Researcher: The target is a MerR HTH family regulatory protein from Actinomycetes.

Target sequence: MKQRTRGRTVPTELAALAAGVSAATIRKWASRGRLTRYGSRNKAEYSLDELREILRENAARIAV

Starting nanobody: EVQLVESGGGVVQPGGSLRLSCAASGFTFSRWLMFWYRQAAGIERELIASINTDGITQAVKSVKGRFTISRDNSENTMYLQMNSLRAEDTGLYYCAKNKVGGGQFAALDDPDGLYWGQGTLVTVSS

Predicted starting complex, target first:
């Protein structure tokens, strides 16, 4: 089993900014289980490592 | 060779406006997510805005509604229209792009994974 620390988390705003997608898309990825939601009840944060994996899957669209 | 050249900085009073430009060359500009950063004295560079290949934009809350990012792919140029400027907006403004496709999170945690411009200085003072 691959052991990972939770790693750095970022709020929804920064995740959307760095990924070039809307905050709604970030929340959709979380609701579909592609991202783990962390943080308090009013401040969602997401793992940078998980976000990186999603963006690697999208790399073909950027590099066409 | 990738080059990013920022321009348009200057000195303005609070409430003023500036428009920054980022002239890009050496890569297929239209196919890359582009970023604006700023850096105040004594602080690490802060990612403040991005624009993707479809023209969809995002910005941090501190500038949202005041700054508008845009791009003109026919001119290989990205813009940042800054309105309602505040003293806290003072700093060097950089445009940036990832060195490698799919490595977009260099924007958050690996400055060596980005190409940077030289920066253009914005000073907001009374």
């Amino acid at each position: 089993m691959k052991q990972r620390t939770r790693g750095r988390t970022v709020p929804t705003e920064l995740a959307a900014l760095a990924a070039g997608v809307s905050a709604a898309t970030i929340r959709k990825w979380a609701s579909r289980g592609r991202l783990t939601r962390y943080g308090s009840r009013n401040k969602a944060e997401y793992s940078l490592d998980e976000l990186r994996e999603i963006l690697r899957e999208n790399a073909a669209r950027i590099a066409v | 060779e990738v080059q990013l050249v920022e321009s348009g900085g200057g000195v303005v009073q609070p409430g003023g406006s500036l428009r920054l430009s980022c002239a890009a060359s050496g890569f297929t500009f239209s196919r890359w997510l582009m970023f604006w950063y700023r850096q105040a004295a004594g602080i690490e560079r802060e990612l403040i805005a991005s624009i993707n290949t479809d023209g969809i934009t995002q910005a941090v809350k501190s500038v949202k509604g005041r700054f508008t990012i845009s791009r003109d792919n026919s001119e290989n140029t990205m813009y940042l229209q800054m309105n309602s400027l505040r003293a806290e907006d003072t700093g060097l403004y950089y445009c940036a792009k990832n060195k490698v496709g799919g490595g977009q999170f260099a924007a958050l945690d690996d400055p060596d994974g980005l190409y940077w411009g030289q920066g253009t200085l914005v000073t907001v003072s009374s």

Modeller: All structures and binding changes here are computed predictions, not measurements.

Researcher: The first step is F105L, numbering sequentially along each chain. The binder's Phe105, in CDR3, rests against the target's helical Ala18, Ala19, Leu48, Leu51, Arg52 and Leu55. What's the predicted outcome?

Modeller: An improvement, so this becomes the parent, the design further edits build on. Leucine keeps those contacts except Leu48. This largely hydrophobic patch may prefer a smaller, nonaromatic side chain.

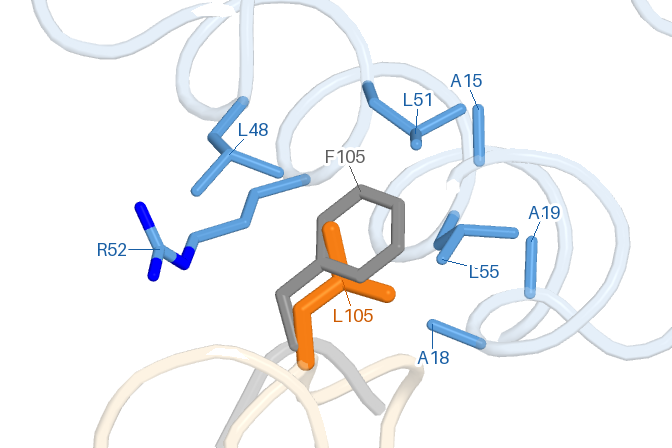
F105L near target Ala18, Ala19 and Leu55, with the old side chain gray, the new one orange and target residues blue. Here and below, any dashes link polar atoms that lie close in one sampled model; only those that persist from model to model count as bonds in the text.

Researcher: Asn52 in the binder's CDR2 touches target Gly20 and hydrogen-bonds to its backbone. Does N52Y reduce predicted binding?

Modeller: Yes, sharply. No reliable bound arrangement emerges; tyrosine is probably too bulky this close to the target's loop.

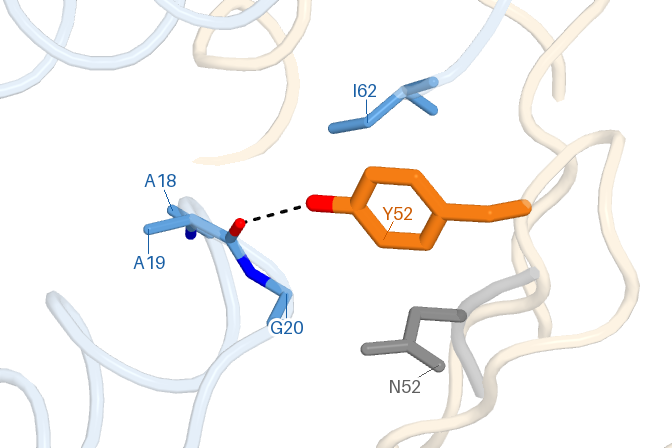
N52Y beside target Ala19 and Gly20.

Researcher: The binder's Leu33, in CDR1, contacts target Ala19 and Gly20. Is L33N predicted to be stronger or weaker than the parent?

Modeller: Weaker. Its placement is uncertain, but a polar amide may be a poor substitute for leucine's hydrophobic contact.

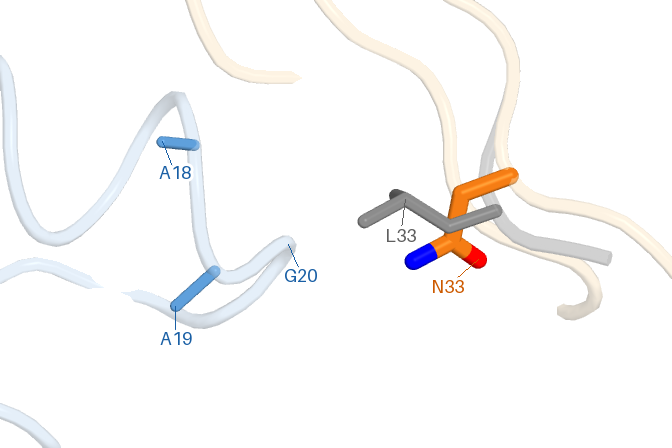
L33N beside target Ala19 and Gly20.

Researcher: Gln58 in CDR2 lies against target Ala16, Leu17 and Val21, hydrogen-bonding to Val21's backbone. Is Q58N worse at binding than the parent?

Modeller: No, it's predicted to be better, and becomes the parent. Asparagine bonds to the backbones of both Ala16 and Val21, so the shorter amide seems better placed. Elsewhere, binder Leu108 trades target Val10 for Leu14, and binder Lys61 loses its backbone bond to target Glu13.

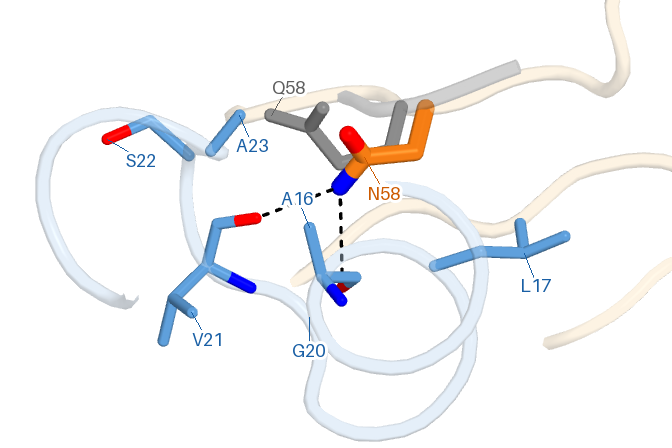
Q58N with target Ala16, Leu17 and Val21.

Researcher: Would N58F, replacing that asparagine and its backbone bonds, hurt the binder's grip?

Modeller: Yes, it's expected to weaken it greatly. The complex can't be modelled with confidence, but phenylalanine's ring cannot make those bonds and may not fit.

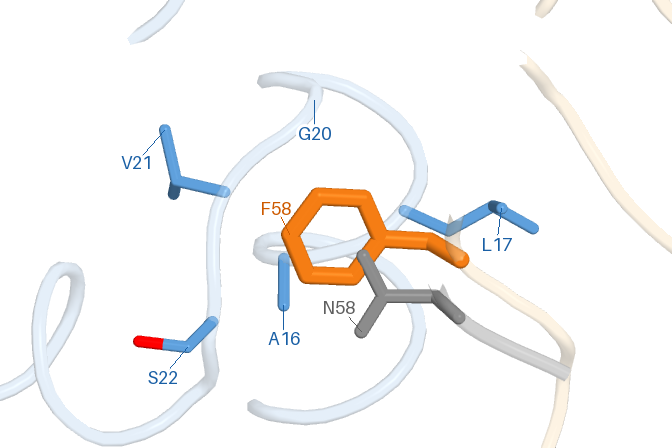
N58F with target Ala16, Leu17 and Val21.

Researcher: Gly103 in CDR3 only grazes target Arg52, Leu55 and Arg56. What's the binding outcome of G103D?

Modeller: A large predicted improvement, and it carries forward. Aspartate forms a salt bridge with Arg56, while binder Gln104 gains contact with target Ala19 and Leu55 and a hydrogen bond to Ala19's backbone. A negative charge likely suits this arginine-bearing helix.

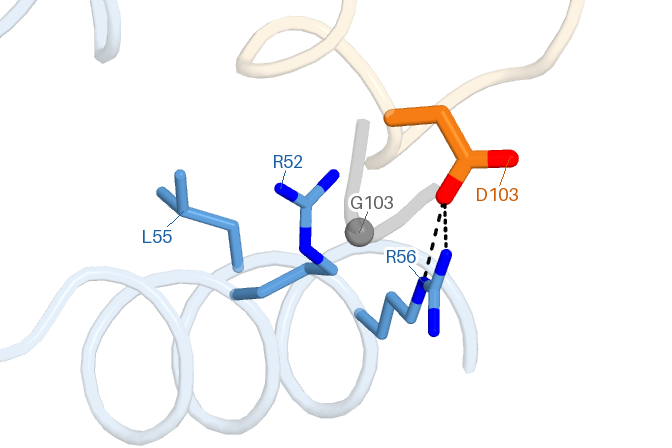
G103D facing target Arg52, Leu55 and Arg56.

Researcher: Asp109 in CDR3 has a salt bridge to target Arg52. Does D109N reduce binding?

Modeller: Yes, predicted binding falls steeply. The neutral amide hardly reaches target Arg8 or Arg52, though that alone doesn't show that the lost bridge is the cause.

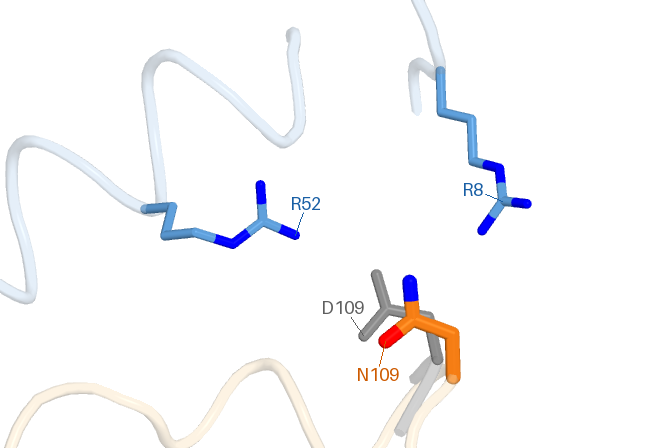
D109N near target Arg8 and Arg52.

Researcher: In the current parent, binder Leu105 sits among target Ala18, Ala19, Leu48, Leu51, Arg52 and Leu55. Is L105R stronger or weaker?

Modeller: Much weaker, as modelled. Arginine gains a salt bridge to target Asp49, but keeps only Leu48 and Arg52, whose like charge is now close. Binder Leu47 and Gln104 also lose target Ala18 and Ala19, respectively. The bridge apparently can't repay the lost hydrophobic packing.

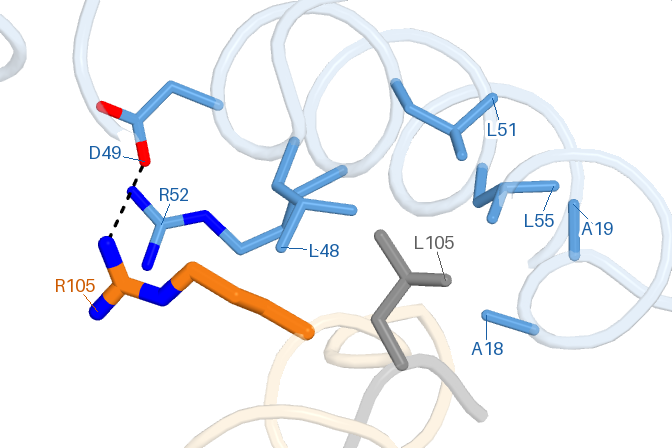
L105R among target Leu48, Asp49 and Arg52.

Researcher: Gln104 in CDR3 touches target Ala19 and Leu55 and bonds to Ala19's backbone. Is Q104L worse than the parent?

Modeller: Yes, far worse in the prediction. Leucine retains only Leu55, and binder Asp103 switches from target Arg56 to Arg52. The amide's hydrogen bond probably helps position CDR3.

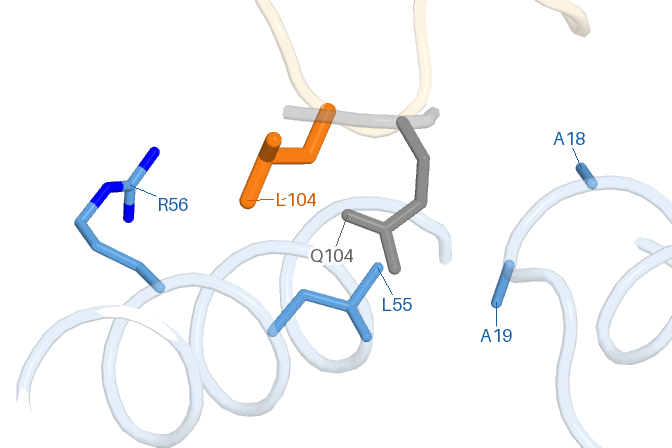
Q104L near target Ala19 and Leu55.

Researcher: Gly102 in CDR3 just brushes target Leu55, Arg56 and Ala59. Would G102R hurt the grip?

Modeller: Yes, it's predicted to weaken it. Arginine rests on Ala59, but binder Asp103 swaps target Arg56 for Arg52, and binder Gln104 stops packing against target Ala19. A new backbone bond from binder Leu105 to Arg52 seems not to compensate.

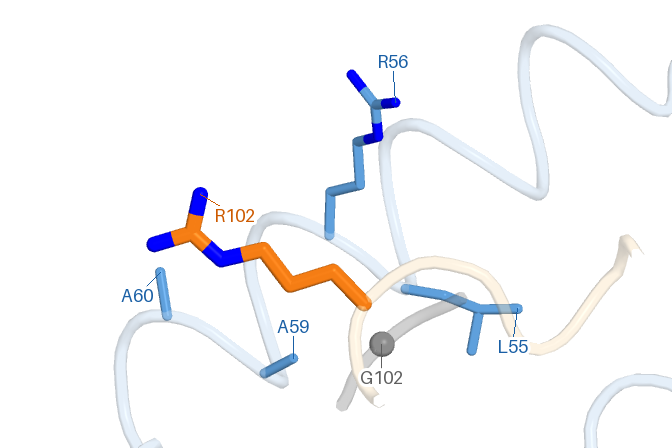
G102R beside target Leu55, Arg56 and Ala59.

Researcher: Ser50 in CDR2 touches target Leu17 and hydrogen-bonds to its backbone. What's the outcome of S50R?

Modeller: A large reduction in computed binding. Arginine bonds to the target backbone at Ala16, Leu17 and Val21 and touches Gly20, but binder Asn58 loses its bonds to Ala16 and Val21. Despite some added CDR3 contacts, the long side chain likely does harm by displacing a well-placed neighbour.

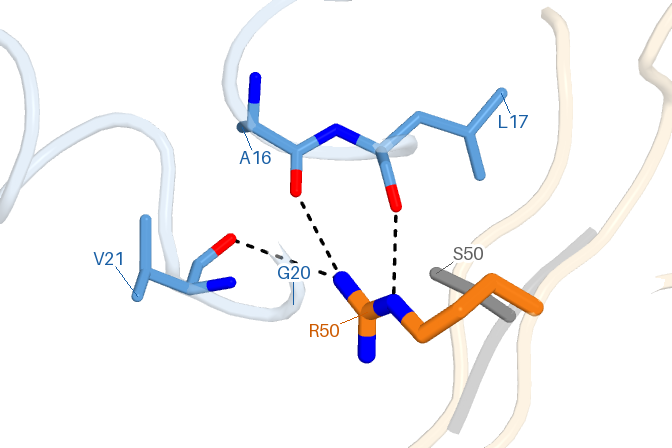
S50R with target Ala16, Leu17, Gly20 and Val21.

Researcher: Back to binder Leu105, in the hydrophobic patch between target Ala18 and Leu55. Does L105W reduce predicted binding?

Modeller: Yes, greatly. Tryptophan keeps most contacts, exchanging target Leu48 for Ala15, but binder Asp103 loses its bridge to target Arg56. Since phenylalanine also trails leucine, large rings may crowd this spot.

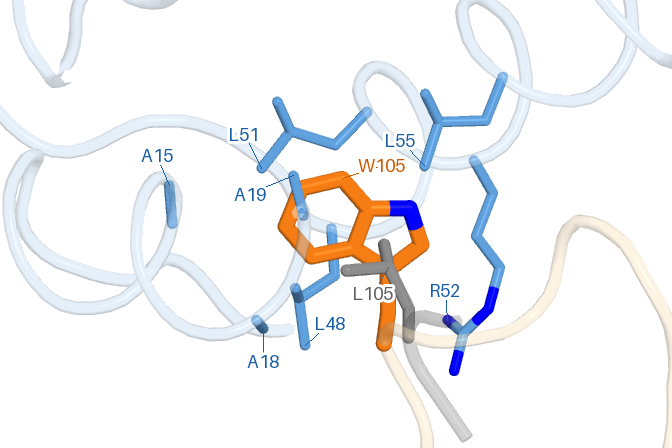
L105W among target Ala15, Ala18, Leu48 and Leu55.

Researcher: D109Y replaces the binder aspartate paired with target Arg52. Is it stronger or weaker than the parent?

Modeller: Neither, it's predicted to be about on par, and the parent keeps aspartate. Tyrosine only skims target Arg8 and Leu48, while binder Leu105 loses target Ala19 and binder Leu108 loses Leu48. The salt bridge therefore looks dispensable, and the contacts don't explain why asparagine fares so much worse.

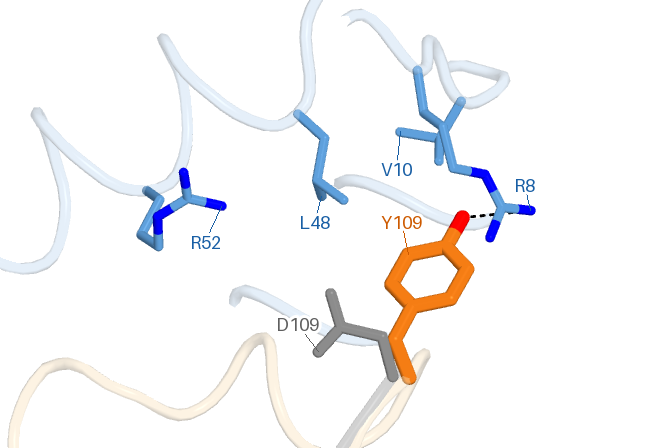
D109Y near target Arg8, Leu48 and Arg52.

Researcher: Is G102E, at the binder glycine lying loosely by target Leu55, Arg56 and Ala59, worse than the parent?

Modeller: Yes, it's modelled as worse. Glutamate scarcely reaches Ala59, and neighbouring contacts shift just as with arginine. Opposite charges acting alike suggest the trouble is having a side chain at all.

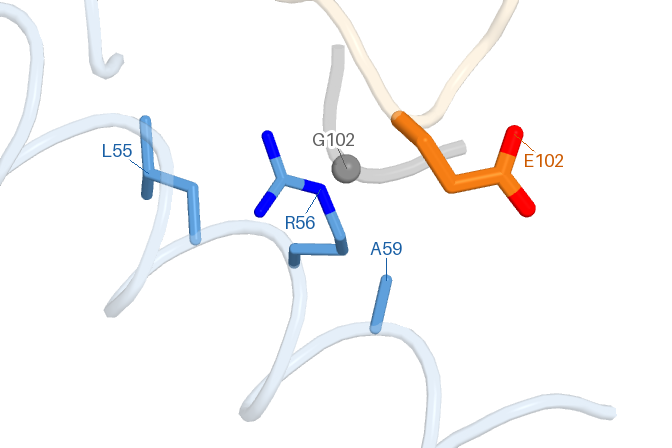
G102E beside target Leu55, Arg56 and Ala59.

Researcher: Would G102I, a hydrophobic replacement for that same lightly contacting glycine, hurt the grip?

Modeller: Yes, the expected loss is large. Isoleucine makes only faint contact with target Arg56 and Ala59, and binder Gln104 again loses its packing against target Ala19. The loop may need a backbone shape that glycine allows and a beta-branched residue particularly resists.

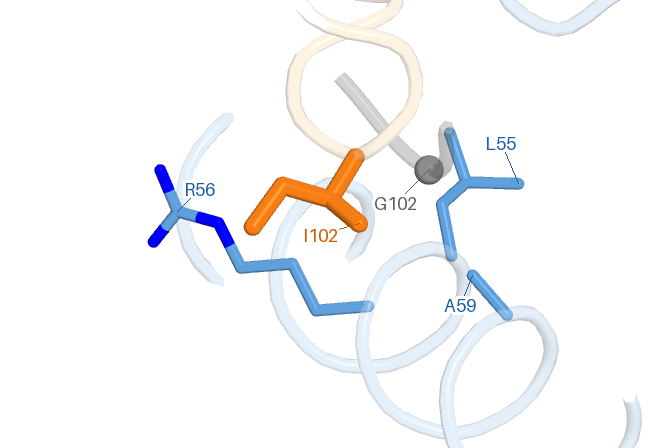
G102I beside target Leu55, Arg56 and Ala59.

Researcher: Binder Leu33 now rests on target Gly20 alone. What's the outcome of L33A?

Modeller: A large predicted reduction. Alanine holds no consistent contact, and binder Gln104 loses its bond to target Ala19, although binder Asp103 adds a bridge to target Arg52. Together with L33N, this suggests that leucine's hydrophobic reach matters.

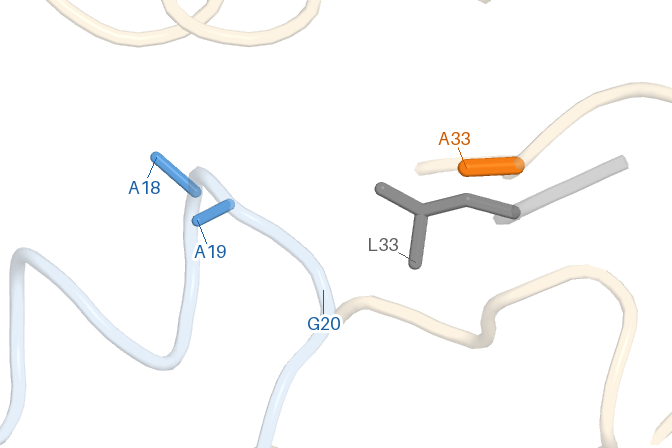
L33A beside target Ala19 and Gly20.

Researcher: Which design is best overall?

Modeller: The one carrying F105L, Q58N and G103D, with a confidently modelled interface and far better predicted binding than the start.

Its sequence: EVQLVESGGGVVQPGGSLRLSCAASGFTFSRWLMFWYRQAAGIERELIASINTDGITNAVKSVKGRFTISRDNSENTMYLQMNSLRAEDTGLYYCAKNKVGGDQLAALDDPDGLYWGQGTLVTVSS

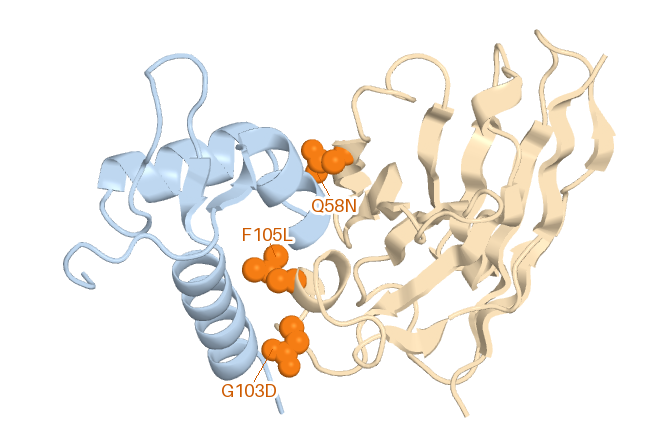
The final complex, with the target pale blue, the binder pale orange and side chains that differ from the start as orange spheres.

Researcher: What does this target want from a binder?

Modeller: Against the target's helices, the predictions favor leucine at binder position 105 for the hydrophobic patch, aspartate at 103 for target Arg56, and glutamine at 104 for target Ala19's backbone. Along the target's Ala16 to Val21 stretch, they favor short polar binder residues that bond to backbone, namely Ser50, Asn52 and Asn58, with hydrophobic Leu33 alongside. Binder Phe35, Leu47 and Leu108 add packing but are untested. Position 109 accepts aspartate or tyrosine, but not asparagine.

The predictions disfavor bulky residues at binder positions 50, 52 and 58, rings or positive charge at 105, small or polar replacements at 33, losing the amide at 104, and replacing Gly102.